# Mutating an antibody Fv against a Kiloniella antitoxin

A tryptophan ends the target chain, in a binding site it shares with leucines and charged side chains. The target is an MbcA/ParS/Xre antitoxin family protein from Kiloniella sp. All structures and outcomes here were computed rather than measured.

Target sequence: MICVLFDKWGLTEQEGCEILGCTLGEYQVLKTGEDEGVEAKVKERITEVSRINKGLRLLFKDPKRGEAWVKKPNKAFEGRSAFEIMKSDLVRVRKYLEAELW

Starting Fv: VH: EVQLVESGGGLVQPGGSLRLSCAASGFGERPKSDHWVRQAPGKGLEWVASIRWSTGDKSYADSVKGRFTISADTSKNTAYLQMNSLRAEDTAVYYCAREELIRDGNGIYVLPMAYWGQGTLVTVSS VL: DIQMTQSPSSLSASVGDRVTITCRASQSIEDDLAWYQQKPGKAPKLLIYSASSLQSGVPSRFSGSRSGTDFTLTISSLQPEDFATYYCQQNDYGTATFGQGTKVEIK

The two are predicted to dock like this:
Amino acid sequence: MICVLFDKWGLTEQEGCEILGCTLGEYQVLKTGEDEGVEAKVKERITEVSRINKGLRLLFKDPKRGEAWVKKPNKAFEGRSAFEIMKSDLVRVRKYLEAELW
Amino acid sequence: EVQLVESGGGLVQPGGSLRLSCAASGFGERPKSDHWVRQAPGKGLEWVASIRWSTGDKSYADSVKGRFTISADTSKNTAYLQMNSLRAEDTAVYYCAREELIRDGNGIYVLPMAYWGQGTLVTVSS
Amino acid sequence: DIQMTQSPSSLSASVGDRVTITCRASQSIEDDLAWYQQKPGKAPKLLIYSASSLQSGVPSRFSGSRSGTDFTLTISSLQPEDFATYYCQQNDYGTATFGQGTKVEIK
Repeated sequence: MICVLFDKWGLTEQEGCEILGCTLGEYQVLKTGEDEGVEAKVKERITEVSRINKGLRLLFKDPKRGEAWVKKPNKAFEGRSAFEIMKSDLVRVRKYLEAELW
Repeated sequence: EVQLVESGGGLVQPGGSLRLSCAASGFGERPKSDHWVRQAPGKGLEWVASIRWSTGDKSYADSVKGRFTISADTSKNTAYLQMNSLRAEDTAVYYCAREELIRDGNGIYVLPMAYWGQGTLVTVSS
Repeated sequence: DIQMTQSPSSLSASVGDRVTITCRASQSIEDDLAWYQQKPGKAPKLLIYSASSLQSGVPSRFSGSRSGTDFTLTISSLQPEDFATYYCQQNDYGTATFGQGTKVEIK
């Protein structure tokens, strides 16, 4: 499930691992739909990514625009993409999207 | 008090056109999205189209794609539904509905259709 | 496409009865489900959002719950003003899907 989302966002498997803070082995387990052997911190990051995706669904009526937003340069992130910020600060991206709902 | 008021319904022949309006008043917060939802006589609710005011993003039900266009005018605080190439099966009461931004019990933001107008009747008949 | 299947299509009940209406999603939609009440000649009214959260101003006799893809609206003690048609609705990916409705008739 999470890996399908990352594919839609145009992320490689390595980029997905960077967002989740996981090993490639953990990533392969997630691809099967299971989470056996996946660390709790990775599951917490999956939860934050799911909340980011919820924010995108609320903001963008066309899902393709929300998916494309992830890698676009953004002034709110000093010209970096949300993807670049997600590697170290998922909460910042989530709160940015939630603020945009207002 | 907040209010949504639809207008522009009426009797039209197949192949004809109508433009519906949804005028909003009394809202203090920025609109999020507005929707058109229709109900054929004796039938259930059918979503037709949505527009997000901040971005202009639009979406349509398959049954109306290519024939209907949703739009919004910030200067008039009004959403519109332009209906072209009308068919008998488009006969319905057309409601506009507006989202409200709410946090649920888990702190997650959601946008239910909290506000509805009274509806305007569109009859497509030879 | 997400299909929303309501049951029953209609029911008759007496004032004071406990009434349950179910709605099943064709795939997982998490808690992204709302319930609406519609009386004849009137616009729908939001009752429940996020599967179980009660909209402001809605009487506490209304409640909602979820088990997987099965959602339930419950009226704990039916009142005369609860005669109406009830719709479930999901709003995902910028589109919306309503169930076909459940008509509640007062005996």

Numbering is sequential along each chain. In the starting model, heavy K32, L101 and Y109 lay against that tryptophan, target W102. Heavy S33, D57, S59 and E99 surrounded target K61, while light D32 paired with target K54 and R57. Each trial mutated the best design so far, called the parent sequence.

## Trial 1: heavy S33D/K58L/L101F

Heavy S33D/K58L/L101F appeared highly detrimental to predicted binding. Heavy S33 had hydrogen-bonded to target K61, heavy K58 had grazed it, and heavy L101 had rested against target L101 and W102. Phenylalanine may have been too bulky there, but the variant could not be placed reliably.

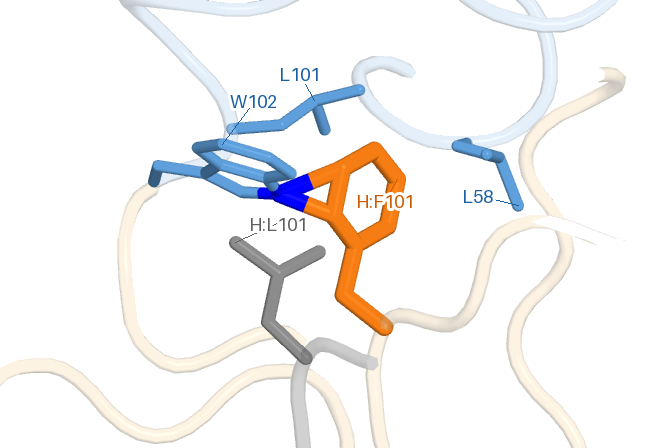
Heavy L101F near target L58, L101 and W102, with the old side chain gray, the new one orange and target residues blue. Each close-up shows one of several predicted models, with close polar atoms joined by dashes; the text counts only contacts that most of the models share.

## Trial 2: heavy R30K/L101I

With heavy R30K/L101I, predicted binding deteriorated sharply relative to the parent sequence. Both mutations were conservative, keeping a positive charge near target W102 and a hydrophobic side chain in CDR-H3. No dependable model emerged to explain the loss.

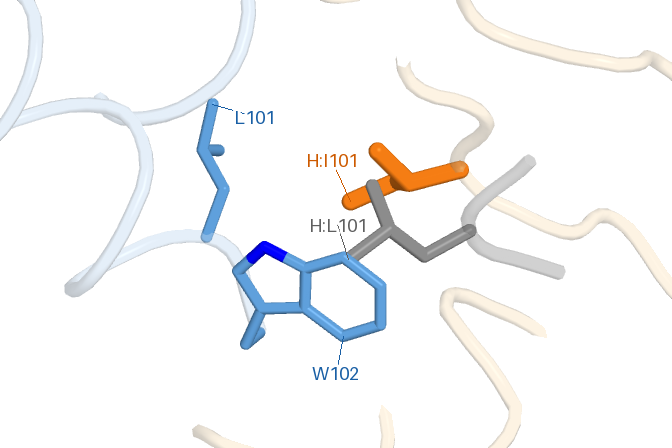
Heavy L101I beside target L101 and W102.

## Trial 3: heavy T55N and light G94Y

Modelled engagement by the heavy T55N and light G94Y variant intensified. In CDR-L3, glycine had only brushed target K61. The tyrosine hydrogen-bonded to the backbone of target L58, L59 and K61 and nestled against L58, F60 and K61. A ring tipped with a hydroxyl plausibly suits this mix of nonpolar surface and exposed backbone.

Target K61 also traded hydrogen bonds with heavy S33 and D57 for bonds with heavy S59 and the heavy K58 backbone. Heavy N55 made no lasting contact, though neither mutation was tested alone. Both were carried forward.

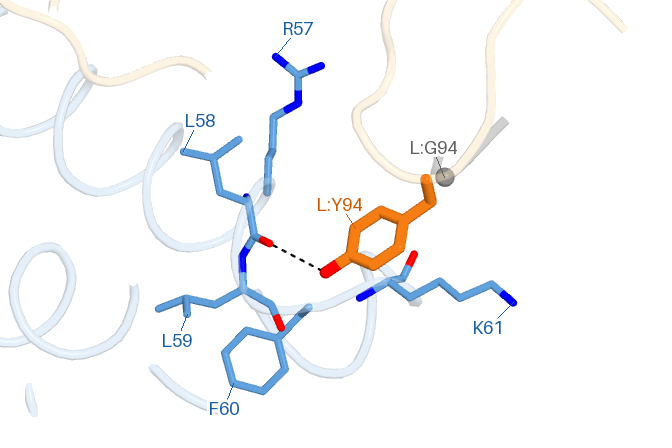
Light G94Y beside target R57 through K61, with the old binder laid onto the new pose.

## Trial 4: heavy Y109A/V110D

The heavy Y109A/V110D variant showed greatly reduced predicted binding. Alanine lost the tyrosine's contacts with target E98 and W102, aspartate met target L58, and the binder shifted. Stripping a ring from CDR-H3 and setting a charge against leucine may both have been costly.

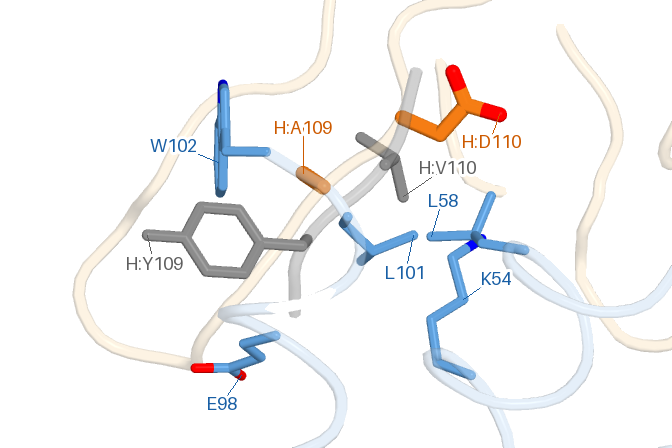
Heavy Y109A/V110D with target K54, L58, E98, L101 and W102.

## Trial 5: heavy D57E/S59I/G107Y

Heavy D57E/S59I/G107Y appeared very harmful to predicted binding. Isoleucine could not supply the hydroxyl that heavy S59 had offered target K61. Heavy D57 had only skimmed that lysine, and heavy G107 target R51. Without a trustworthy structure, the cause stayed uncertain.

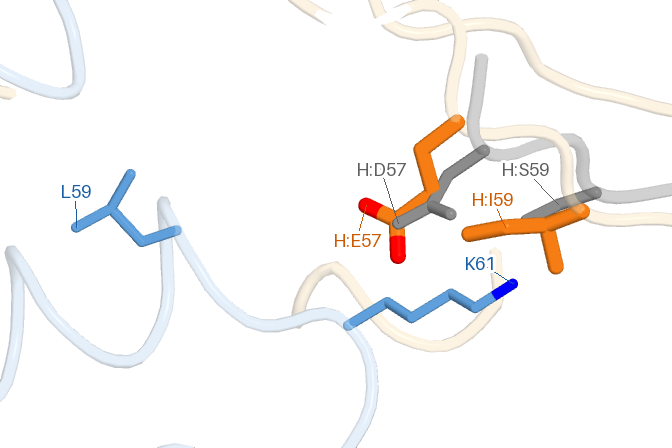
Heavy D57E/S59I near target L59 and K61.

## Trial 6: heavy R103Y and light D92F

For heavy R103Y with light D92F, computed binding deteriorated. Heavy R103 had formed a salt bridge with target E98 while sitting near the like charge of target R94; tyrosine hardly reached E98. Light F92 lay against target R57, whereas the aspartate had no stable contact in the parent sequence. The binder shifted, and heavy S59 lost its bond to target K61.

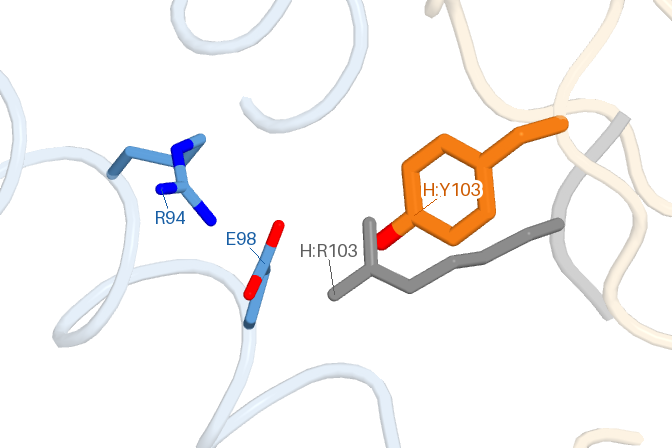
Heavy R103Y with target R94 and E98.

## Trial 7: heavy K32N/R103P/V110D

Predicted engagement by the heavy K32N/R103P/V110D variant waned steeply. The mutations removed a lysine lying against target L101 and W102, the arginine paired with target E98, and a valine near target L58. Proline may also have distorted CDR-H3, but no reliable arrangement was found.

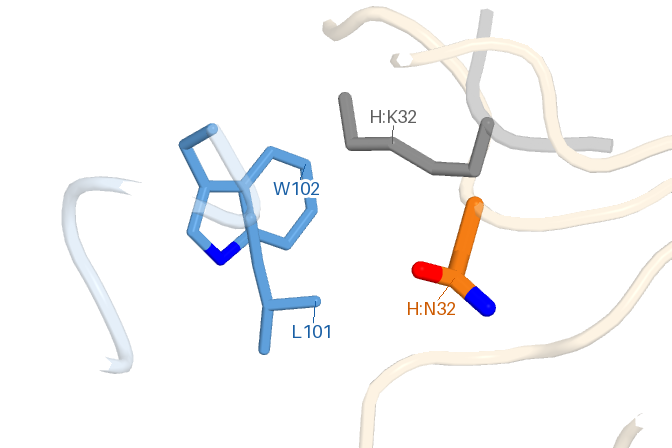
Heavy K32N beside target L101 and W102.

## Trial 8: heavy S54R/R103Y/Y109L

The heavy S54R/R103Y/Y109L variant showed improved predicted binding. In CDR-H2, heavy R54 formed a salt bridge with target E100, where serine had lacked a steady partner. Heavy Y103 now hydrogen-bonded to target E98, presumably holding that acid without repelling target R94. Heavy L109 kept the tyrosine's packing against target E98, though not W102.

Heavy R103Y had also been part of a losing pair, so its value may depend on its companions. All three mutations entered the parent sequence.

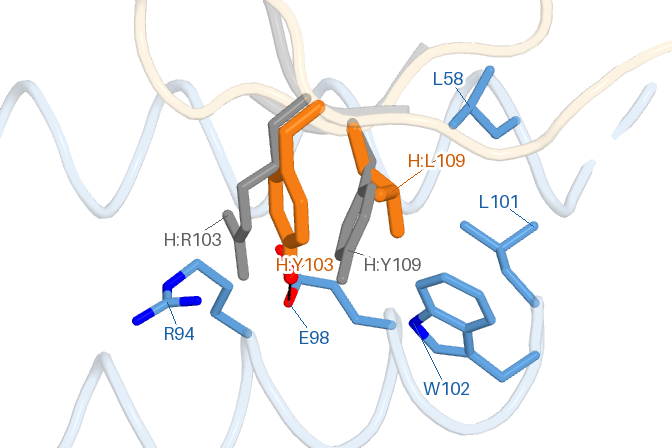
Heavy R103Y/Y109L with target R94, E98, L101 and W102.

## Trial 9: heavy K32Y and light D92F

Heavy K32Y with light D92F appeared strongly detrimental to modelled binding. The CDR-H1 lysine had by now only grazed target L101 and W102. Tyrosine pressed on target L101 and bonded to the target L58 backbone, while light F92 met target R57. However, heavy D57 and S59 lost contacts with target K61, and heavy L101 with target L101, perhaps outweighing the gains.

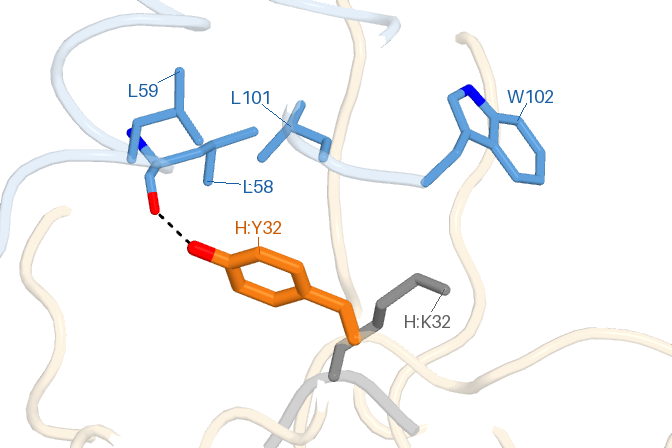
Heavy K32Y among target L58, L59, L101 and W102.

## Trial 10: heavy D57G/S59D

With heavy D57G/S59D, predicted binding fell far below that of the parent sequence. Heavy D59 replaced a hydrogen bond to target K61 with a salt bridge, but glycine gave up the packing against that lysine. Bonds from heavy R52 to target L58 and heavy K58 to target K61 also vanished. One charge pair apparently could not replace this CDR-H2 network.

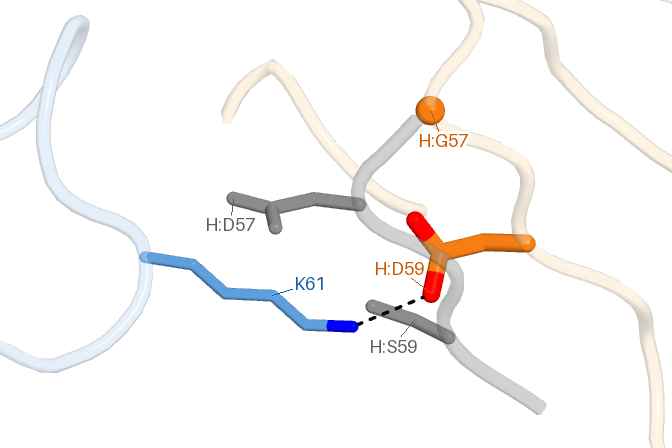
Heavy D57G/S59D around target K61.

## Trial 11: heavy K32R/L109Y

Computed engagement by the heavy K32R/L109Y variant dropped sharply. Arginine enlarged the side chain near target L101 and W102, and the original tyrosine replaced the leucine touching target E98. Earlier designs had accommodated that tyrosine, and the model was too uncertain to explain the decline.

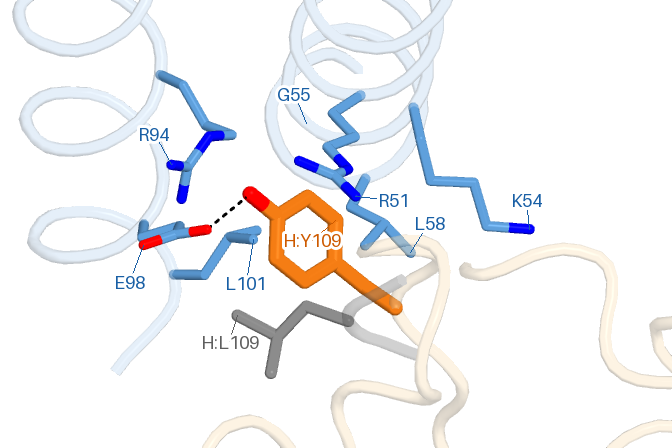
Heavy L109Y near target K54, L58, R94, E98 and L101.

## Trial 12: heavy D57Q and light Y93E

The heavy D57Q and light Y93E variant showed much weaker predicted binding. Glutamine removed a negative charge beside target K61, and glutamate replaced a ring lying across target K54 and L58. Lost nonpolar packing may have mattered, although no credible complex was obtained.

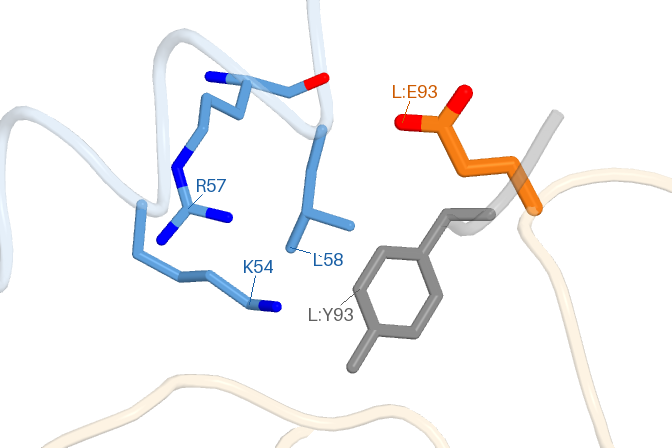
Light Y93E with target K54, R57 and L58.

## Trial 13: heavy K58T and light D92F/Y93S

Heavy K58T with light D92F/Y93S appeared very damaging to predicted binding. Threonine kept the backbone bond to target K61, and light F92 again reached target R57. Serine lost the ring's contacts with target K54 and L58, and neighbouring light Y94 also released L58, suggesting that the two tyrosines support each other.

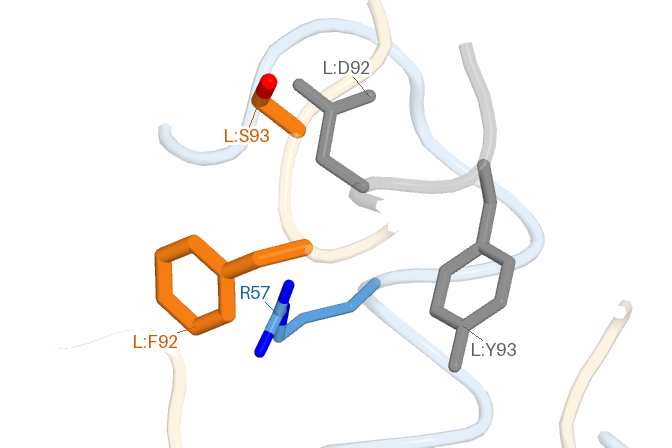
Light D92F/Y93S near target R57, with the old binder laid onto the new pose.

## Trial 14: heavy K32Y/V110T and light D92F

For heavy K32Y/V110T with light D92F, expected binding deteriorated greatly. Heavy Y32 met target L101 and W102 more fully than lysine had, heavy T110 remained peripheral, and light F92 touched target R57. Heavy L101 lost its hold on target L101 and W102, so the tyrosine may have competed for that surface.

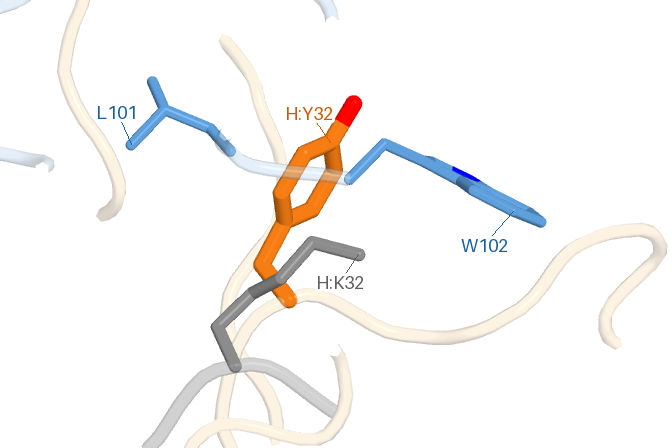
Heavy K32Y beside target L101 and W102.

## Trial 15: heavy K32Y/I108T and light D92F

Predicted engagement by the heavy K32Y/I108T and light D92F variant waned severely. Threonine preserved the isoleucine's contact with target K54, heavy Y32 covered target L101 and W102, and light F92 met target R57. Light Y93 slipped from target L58 and, as in every light D92F variant, heavy S59 lost its bond to target K61. Those losses may have outweighed the added packing.

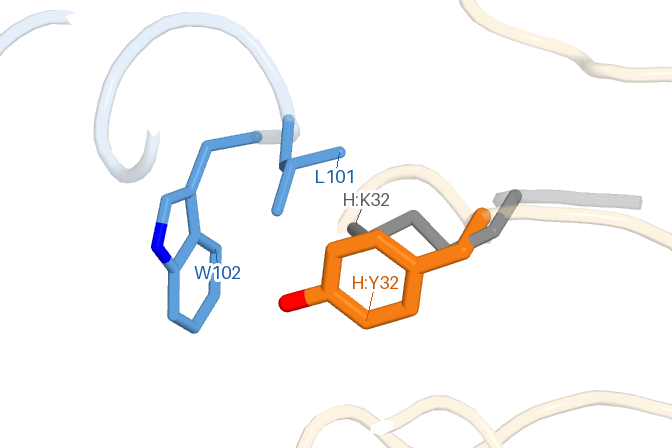
Heavy K32Y with target L101 and W102.

## The resulting design

The best design came from trial 8 and carried heavy S54R/T55N/R103Y/Y109L and light G94Y. Its predicted binding was far better than that of the starting Fv, with moderate confidence in the interface.

Final Fv: VH: EVQLVESGGGLVQPGGSLRLSCAASGFGERPKSDHWVRQAPGKGLEWVASIRWRNGDKSYADSVKGRFTISADTSKNTAYLQMNSLRAEDTAVYYCAREELIYDGNGILVLPMAYWGQGTLVTVSS VL: DIQMTQSPSSLSASVGDRVTITCRASQSIEDDLAWYQQKPGKAPKLLIYSASSLQSGVPSRFSGSRSGTDFTLTISSLQPEDFATYYCQQNDYYTATFGQGTKVEIK

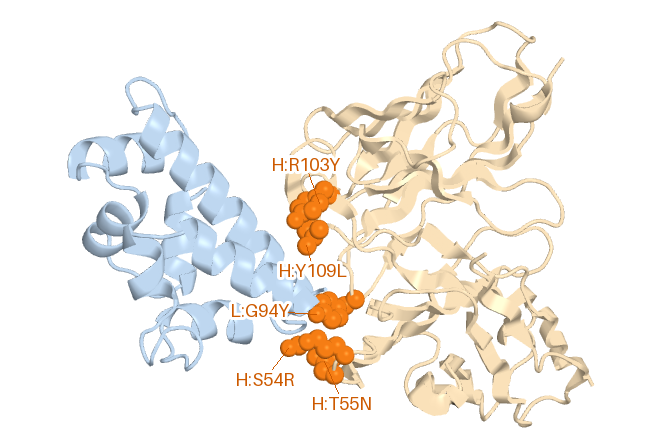
The final complex, with the target pale blue, the binder pale orange and side chains that differ from the start as orange spheres.

## What the predictions favor

At target L58 through K61, the predictions favored aromatic packing combined with hydrogen bonds. Light Y93 and Y94 and heavy L111 covered target L58, heavy R52 bonded to its backbone, and heavy D57, K58 and S59 held target K61. Elsewhere, the preferred design placed acids at light 30 and 32 opposite the basic patch of target K54 and R57, and arginine at heavy 54 opposite target E100. It had a neutral hydrogen-bond donor at heavy 103 and leucine at heavy 109 for target E98, and leucine at heavy 101 for target L101 and W102.

Because mutations came in groups, individual cautions are inferences. The predictions disfavored variants with phenylalanine at light 92, aspartate at heavy 110, alanine at heavy 109, or replacements of heavy K32, D57, S59, L101 or light Y93. Above all, they argued against adding contacts at the expense of the network around target L58 and K61.